Substitutions in a nanobody designed against a tRNA-binding domain

An arginine on a strand of the target, a tRNA-binding domain-containing protein, lay where all three CDRs of the starting nanobody converged. Every structure and outcome described here came from computation, and no affinity was measured.

Target sequence: MEHVNPEPATIDAFMSFDIRVGKITKAEKNEKAIKPAYKLYIDFGSDIGEKQSSAQICQNYTEEQLVGKQILAVVNFPPRRVAGFKSEVLVLAAVCGDQGTVLIQPERDVNLGTRML

Starting nanobody sequence: QVQLQESGGGLEQAGDSLRLSCAASGLEDDDIGWGWFRQAPGKEREFVAYIFVVIDFTYYTNSVKGRFTISRDNAKNTVYLQMNSLKPEDTAVYYCARSDAYGIVWLEEFFDYWGQGTQVTVSS

A model of the two together, with the target as the first chain:
């Protein structure tokens, strides 16, 4: 990207990201991570299944607070193994400086695997 | 243990180009994100460029957009900063940094590993 693109975004670019609602079923600290991070196990429903992600969200969340929480994640990026843990999805968050990293959720619970459009 | 080492700094004239390299060693995991930061004399360290390697997403501070390009060579565990159309205000110590967070974040607090820095000096 050689310059700021003055053109508006396209619907095709937006639709290329597969963003789904999932529910955290397990969270545990990643002992191999330099910065505090959780290993998250996330249920995206029967069609997508369970996926994993590493997230640096320990400032705002305990393990107990995370289990059962619905979240949004990009599910169609290539997986990466980091700090001994395979990350398969990018969990969406607001990065707020003084408020730290805050998860993004549906305004109310919805079926797992629901696609954000 | 992961170690990062910058190289390629030097003295250049305004308008010239320079390519910085950042070699990583001690890596056993995939990479996620890399950044370049710089610190001019008497100033706070500031963000310059970021790459999220999973989808080759790049992001730049406004003062370098269109002039600098971050890239990486996965086979060599090396990240580059191509610096074109150099200006005197680009004079700084340049640091590379690596994040193992699975996310797109370029704030300093999200970077796990830092190099020792390489000096870039641009004269009028």
């Amino acid at each position: 990207m050689e310059h700021v693109n003055p053109e508006p975004a396209t619907i095709d670019a937006f639709m290329s990201f597969d963003i789904r609602v999932g529910k955290i079923t397990k969270a545990e600290k990643n002992e191999k991570a330099i910065k505090p991070a959780y290993k998250l196990y996330i249920d995206f429903g029967s069609d997508i299944g369970e996926k994993q992600s590493s997230a640096q969200i320990c400032q705002n969340y305990t393990e107990e607070q995370l289990v059962g929480k619905q979240i949004l994640a990009v599910v169609n990026f290539p997986p990466r193994r980091v700090a001994g843990f395979k990350s398969e999805v990018l969990v969406l968050a607001a990065v707020c400086g003084d408020q730290g990293t805050v998860l993004i959720q549906p305004e109310r619970d919805v079926n797992l695997g629901t696609r954000m459009l | 243990q992961v170690q990062l080492q910058e190289s390629g700094g030097g003295l250049e004239q305004a308008g010239d180009s320079l390519r910085l390299s950042c070699a990583a060693s001690g890596l056993e995991d995939d990479d996620i994100g890399w950044g370049w930061f710089r610190q001019a004399p008497g100033k706070e360290r500031e963000f310059v460029a970021y790459i999220f390697v999973v989808i080759d997403f790049t992001y730049y501070t406004n003062s370098v957009k269109g002039r600098f390009t971050i890239s990486r060579d996965n086979a060599k565990n090396t990240v580059y900063l191509q610096m074109n159309s150099l200006k005197p205000e680009d004079t700084a110590v340049y640091y590379c940094a690596r994040s193992d967070a699975y996310g797109i974040v370029w704030l300093e607090e999200f970077f796990d590993y830092w190099g020792q820095g390489t000096q870039v000096t641009v004269s009028s």

Residues were numbered sequentially along each chain, without an antibody numbering scheme. The arginine, target R80, was met by nanobody D30 and I32 in CDR1, V54 in CDR2 and Y102 in CDR3. Each mutant was made from, and compared with, the best design so far, called the working design. All substitutions were in the nanobody.

Y59F, in CDR2, was predicted to be harmless and was not kept. The tyrosine had no steady partner, whereas phenylalanine rested against target V4. Meanwhile nanobody D29 lost its hydrogen bond to the backbone of target G84, and the two changes may have offset each other.

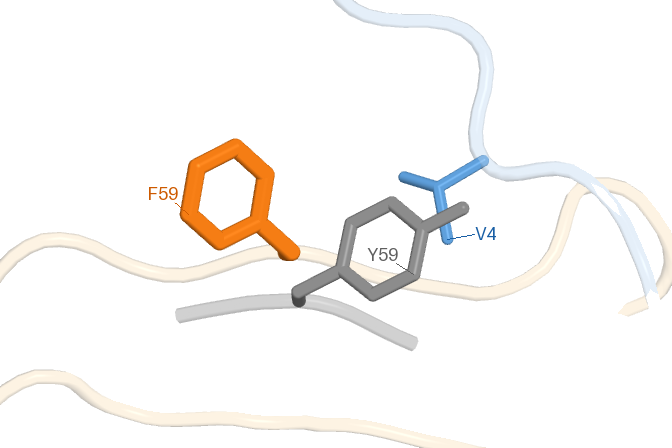
Y59F beside target V4, with the old side chain in gray, the new one in orange and target residues in blue. These views use one predicted model apiece and draw its polar contacts as dashes; the text follows the consensus of the predictions, so the two can differ.

D29Q+V53W+D112L scored far below the working design. The mutant could not be placed reliably on the target. Previously D29 in CDR1 had hydrogen-bonded to the backbone of target A83 and G84, V53 in CDR2 had grazed target R80, and D112 in CDR3 had lain against target I34. Lost carboxylates or the bulk of tryptophan could have been responsible.

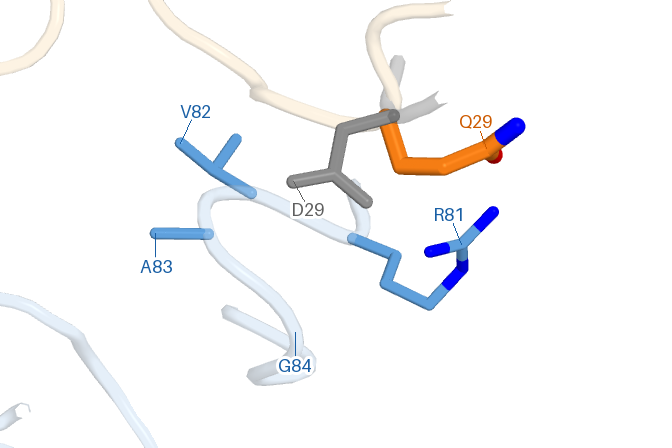
D29Q, laid onto the earlier design's pose, with target R81, V82, A83 and G84.

L107R, in CDR3, was predicted to boost binding and was carried forward. Leucine had only brushed target V95, and the longer arginine also reached target C96 and G97. A charged side chain may have suited this peripheral position better than a little-used hydrophobic one, although such faint contacts did not fully explain the gain.

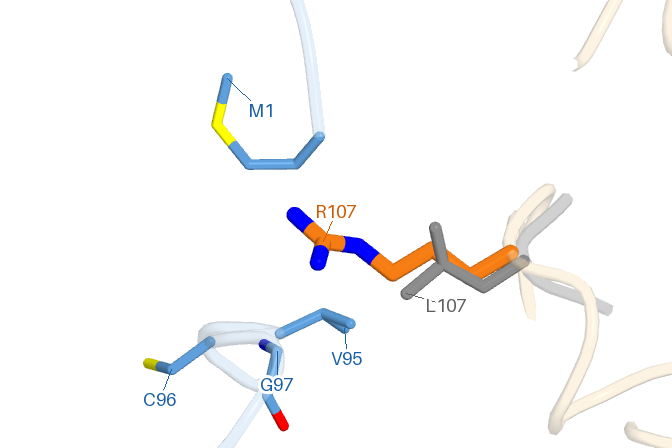
L107R with target M1, V95, C96 and G97.

D100I, in CDR3, was predicted to be severely harmful. The aspartate had sat against target V82, so a hydrophobic replacement might have seemed compatible, yet no dependable complex emerged. Isoleucine branches close to the backbone and cannot hydrogen-bond through its side chain, either of which could have disturbed the loop.

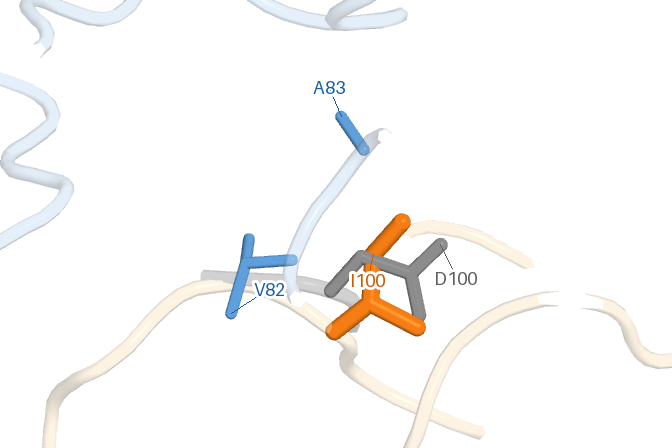
D100I with target V82 and A83.

G33S+Y102F+G103N scored above the working design and replaced it. In CDR3, F102 gave up the tyrosine's hydrogen bond to the backbone of target P78 but stayed against target R80, S87, V89 and L90, adding contact with target F77 and a backbone hydrogen bond with target S54. Where glycine had skimmed target L90, N103 hydrogen-bonded to target Q56. In CDR1, position 33 had no steady partner before or after, while D31 gained a salt bridge and a backbone hydrogen bond with target R80. The added polar contacts plausibly helped, but no substitution could be credited alone.

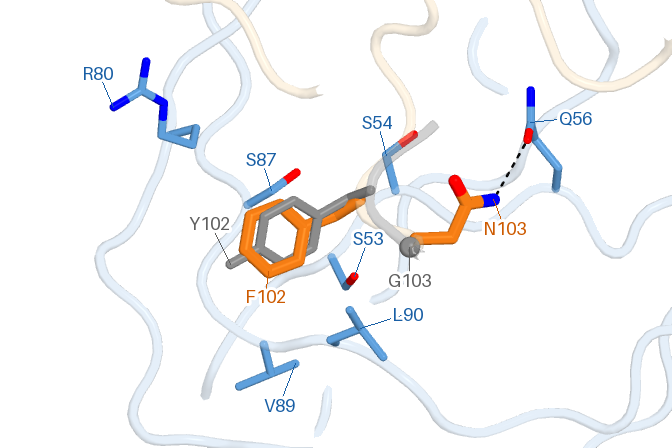
Y102F and G103N with target S54, Q56, R80, S87, V89 and L90.

D100G+N103Q+F111S+D112S, all in CDR3, was predicted to diminish binding greatly. Glycine at 100 kept only a faint touch on target V82 and nearby residues. Q103 bonded to the backbone of target Q56, S111 bonded through its own backbone to target K35, and S112 exchanged target I34 and K35 for a bond to Q56. Nanobody D31 also lost its grip on target R80. The new hydrogen bonds apparently did not compensate, and the result was consistent with a preference for aspartate at 100.

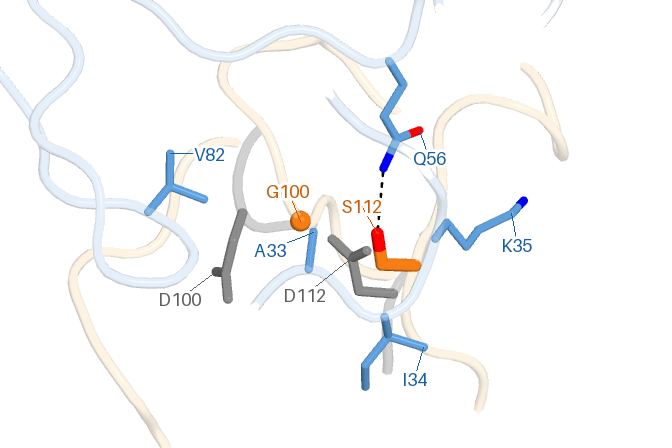
D112S and D100G with target A33, I34, K35, Q56 and V82.

D31T+S99P+F110L scored far below the working design. Its binding mode was unresolved. The substitutions removed the CDR1 charge paired with target R80, put a rigid proline into CDR3 near target Q56, and took away the ring lying on target Q56 and V95. Any of these could have contributed.

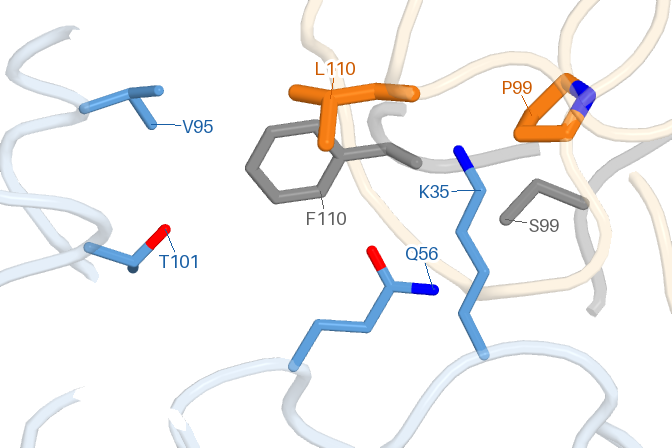
F110L and S99P with target K35, Q56, V95 and T101.

D30Y+I32V+E109N+F111H was predicted to be very harmful, and its position on the target was uncertain. In CDR1, D30 had lain along target R80 and R81 and hydrogen-bonded to the R81 backbone, while I32 had covered target R80 and V82. E109 and F111 in CDR3 had merely grazed target K35, making the CDR1 changes the likelier, though unproven, cause.

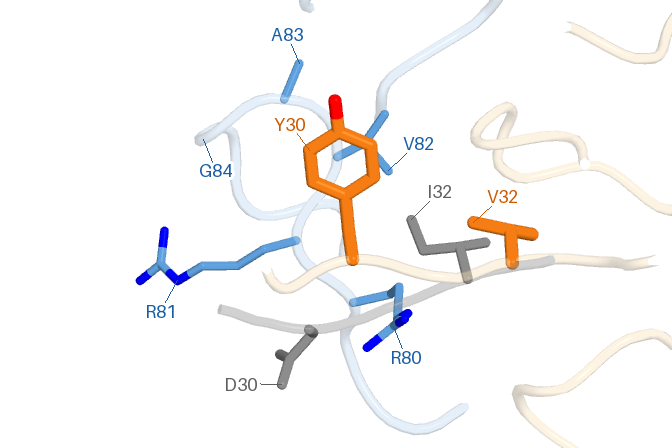
D30Y and I32V with target R80, R81, V82, A83 and G84.

E109D scored level with the working design and was set aside. The shorter acid kept both the charge and the light touch on target K35. A new hydrogen bond from nanobody framework residue N62 to target E2 brought no evident benefit.

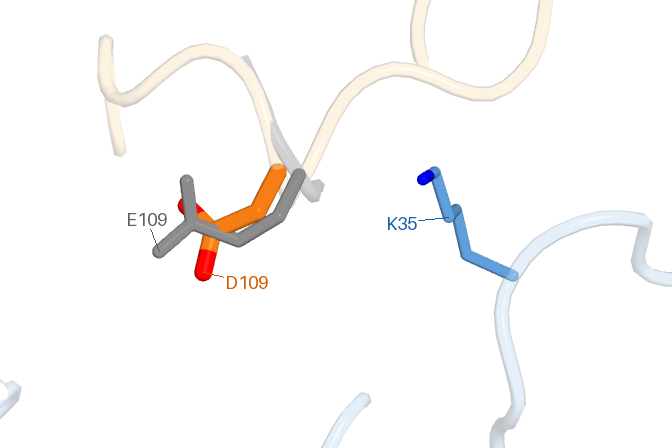
E109D beside target K35.

F110L was predicted to diminish binding. Leucine retained the backbone hydrogen bond and contact with target Q56 but no longer reached target V95, suggesting that the larger ring was needed to span both. The penalty was smaller than for D31T+S99P+F110L, so D31T, S99P or both had probably added to that loss.

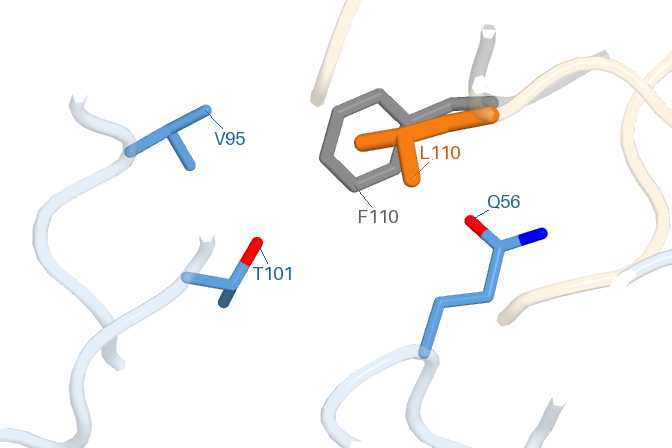
F110L with target Q56, V95 and T101.

E109Y was predicted to be harmful. The tyrosine settled against target Q59 and gave up the glutamate's slight contact with target K35. Since aspartate had been tolerated, a negative charge near this lysine seemed more useful than added aromatic surface.

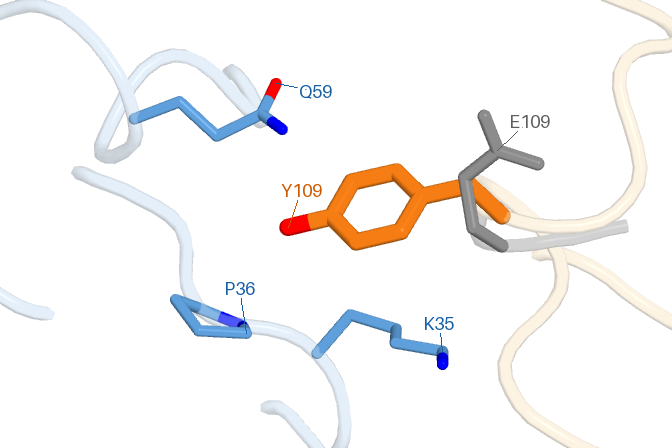
E109Y with target K35, P36 and Q59.

D29A+D30W+D31E+D112Y scored far below the working design. No trustworthy arrangement of the two proteins was found. The mutant rewrote the run of CDR1 aspartates facing target R80 and R81, and put a bulky ring where D112 had met target I34 and K35. Less acidity opposite the arginines was a plausible cause, as was crowding.

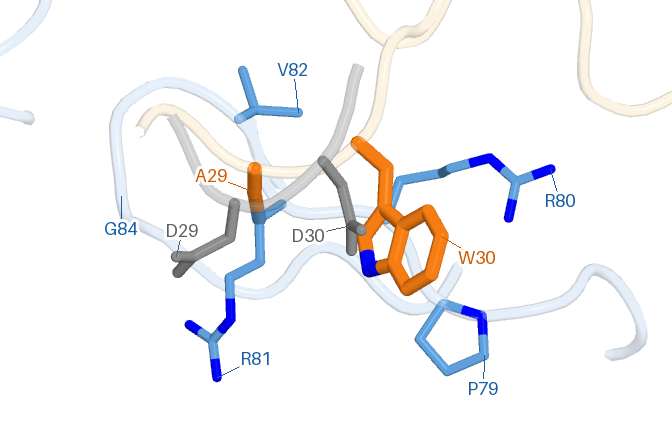
D30W and D29A with target P79, R80, R81, V82 and G84.

Y59S+I104L+R107H was predicted to weaken binding sharply. S59 lost a marginal contact with target E2, and H107 no longer reached target V95 to G97. In CDR3, L104 only skimmed target L90, which isoleucine had met firmly, so the position of the branch may have mattered. Nanobody D31 also lost its backbone bond to target R80, and D112 its packing against target K35.

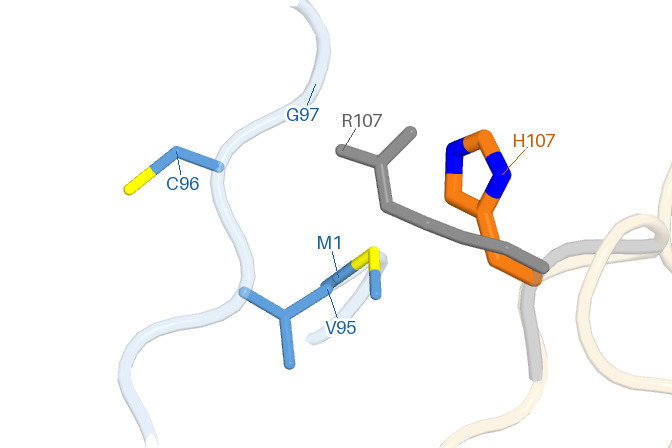
R107H with target M1, V95, C96 and G97.

D56G, in CDR2, was predicted to be harmless, and the working design stayed unchanged. Neither residue had a lasting target contact, which probably explained why this aspartate was dispensable.

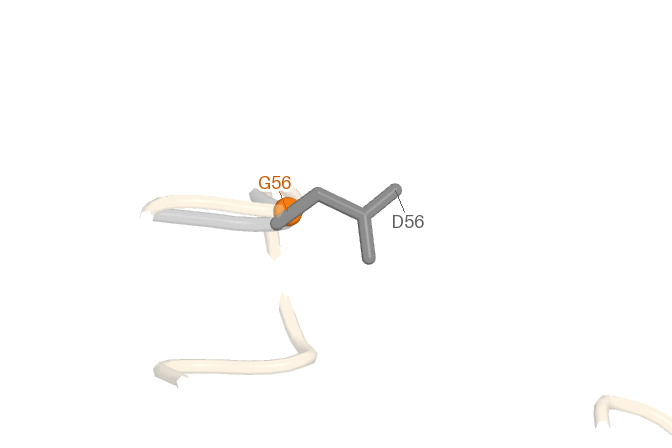
D56G, with no target residue close enough to be drawn.

F52W+Y59Q+N103I scored far below the working design. In CDR2, W52 stayed on target F77, and Q59 met target V4. I103 could not keep the asparagine's hydrogen bond to target Q56. Nanobody F102 lost its contacts with target S54 and F77, and D31 its backbone bond to target R80. Nanobody N62, K65 and W106 gained contacts along target H3 to N5, but these peripheral additions apparently counted for less than the central losses.

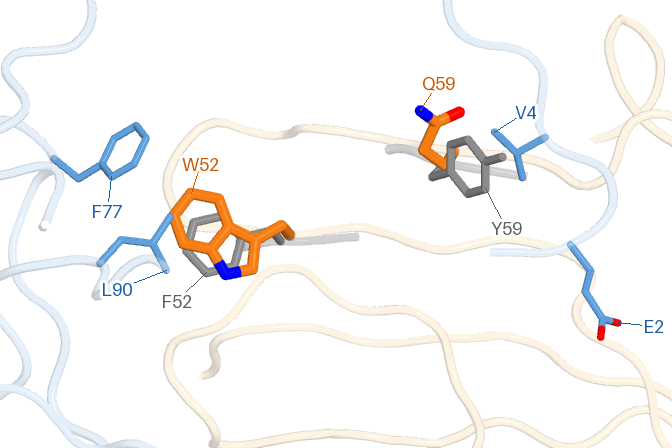
F52W and Y59Q with target E2, V4, F77 and L90.

W34Y+Y59F+F102Y+D112A was predicted to be helpful and became the working design. The restored Y102 regained its hydrogen bond to the backbone of target P78 and kept one to target S54, though it left target F77. A112 retained target I34 but released target K35. F59 brushed target V4 instead of E2, and position 34 in CDR1 remained without a steady partner. Nanobody D29 re-engaged target R81 and G84, and D100 met target A33. The loss of the nanobody D31 salt bridge to target R80 showed that this pairing was not essential. The tyrosine hydroxyl may have helped, but its effect was not isolated.

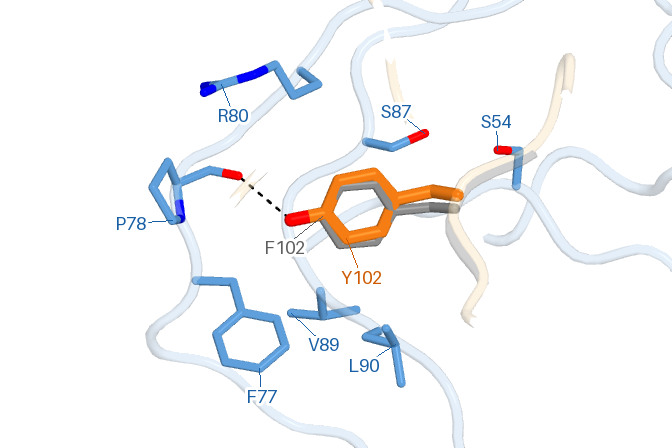
F102Y with target S54, F77, P78, R80, S87, V89 and L90.

D30G+Y102S+I104V+V105A was predicted to diminish binding severely. G30 kept only its backbone pairing with target R81. S102 hydrogen-bonded to target S54 and S87 but vacated the ring's place among target R80, V89 and L90. V104 still met target L90, whereas A105 fell short of target V95, and nanobody N103 lost its bond to target Q56. Shrinking these side chains together probably left the interface poorly filled.

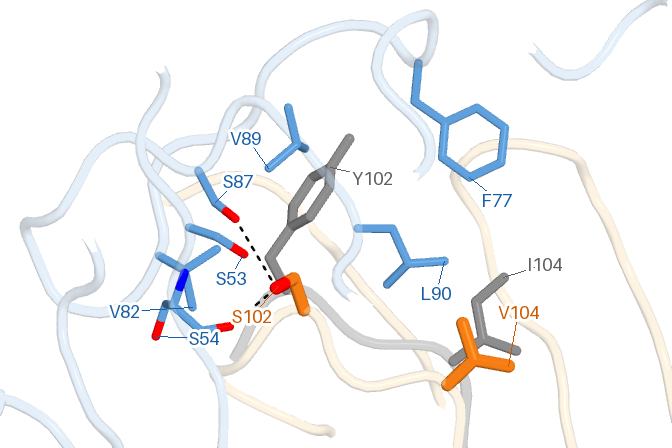
Y102S and I104V with target S53, S54, F77, V82, S87, V89 and L90.

The best design overall carried G33S+W34Y+Y59F+G103N+L107R+D112A, with position 102 back at its original tyrosine. It scored far above the starting nanobody, and its interface was modelled with confidence.

Final nanobody sequence: QVQLQESGGGLEQAGDSLRLSCAASGLEDDDISYGWFRQAPGKEREFVAYIFVVIDFTFYTNSVKGRFTISRDNAKNTVYLQMNSLKPEDTAVYYCARSDAYNIVWREEFFAYWGQGTQVTVSS

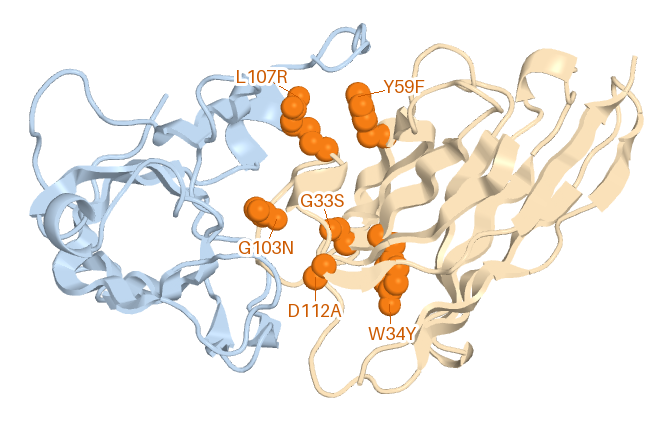
The whole final complex, with the target in pale blue, the nanobody in pale orange and side chains that differ from the start as orange spheres.

The predictions favored an aromatic ring at nanobody 102, set among target R80, S87, V89 and L90, with tyrosine also bonding to target P78. Around it lay hydrophobic nanobody residues: I32 on target R80 and V82, F52 and I55 on target F77, I104 on target L90, and V105 and F110 on target V95. The preferred polar partners were aspartates at nanobody 29 and 30 along target R80 to G84, aspartate at 100, asparagine at 103 for target Q56, arginine at 107, and an acid at 109 near target K35. Single substitutions supported the choices at 100, 107, 109 and 110, while the rest relied on contacts and combined mutants. Nanobody positions 56 and 59 tolerated glycine and phenylalanine, respectively. The predictions argued against isoleucine at 100, tyrosine at 109 and leucine at 110 and, less directly, against bulky rings at 30 or shrinking the central CDR3 side chains.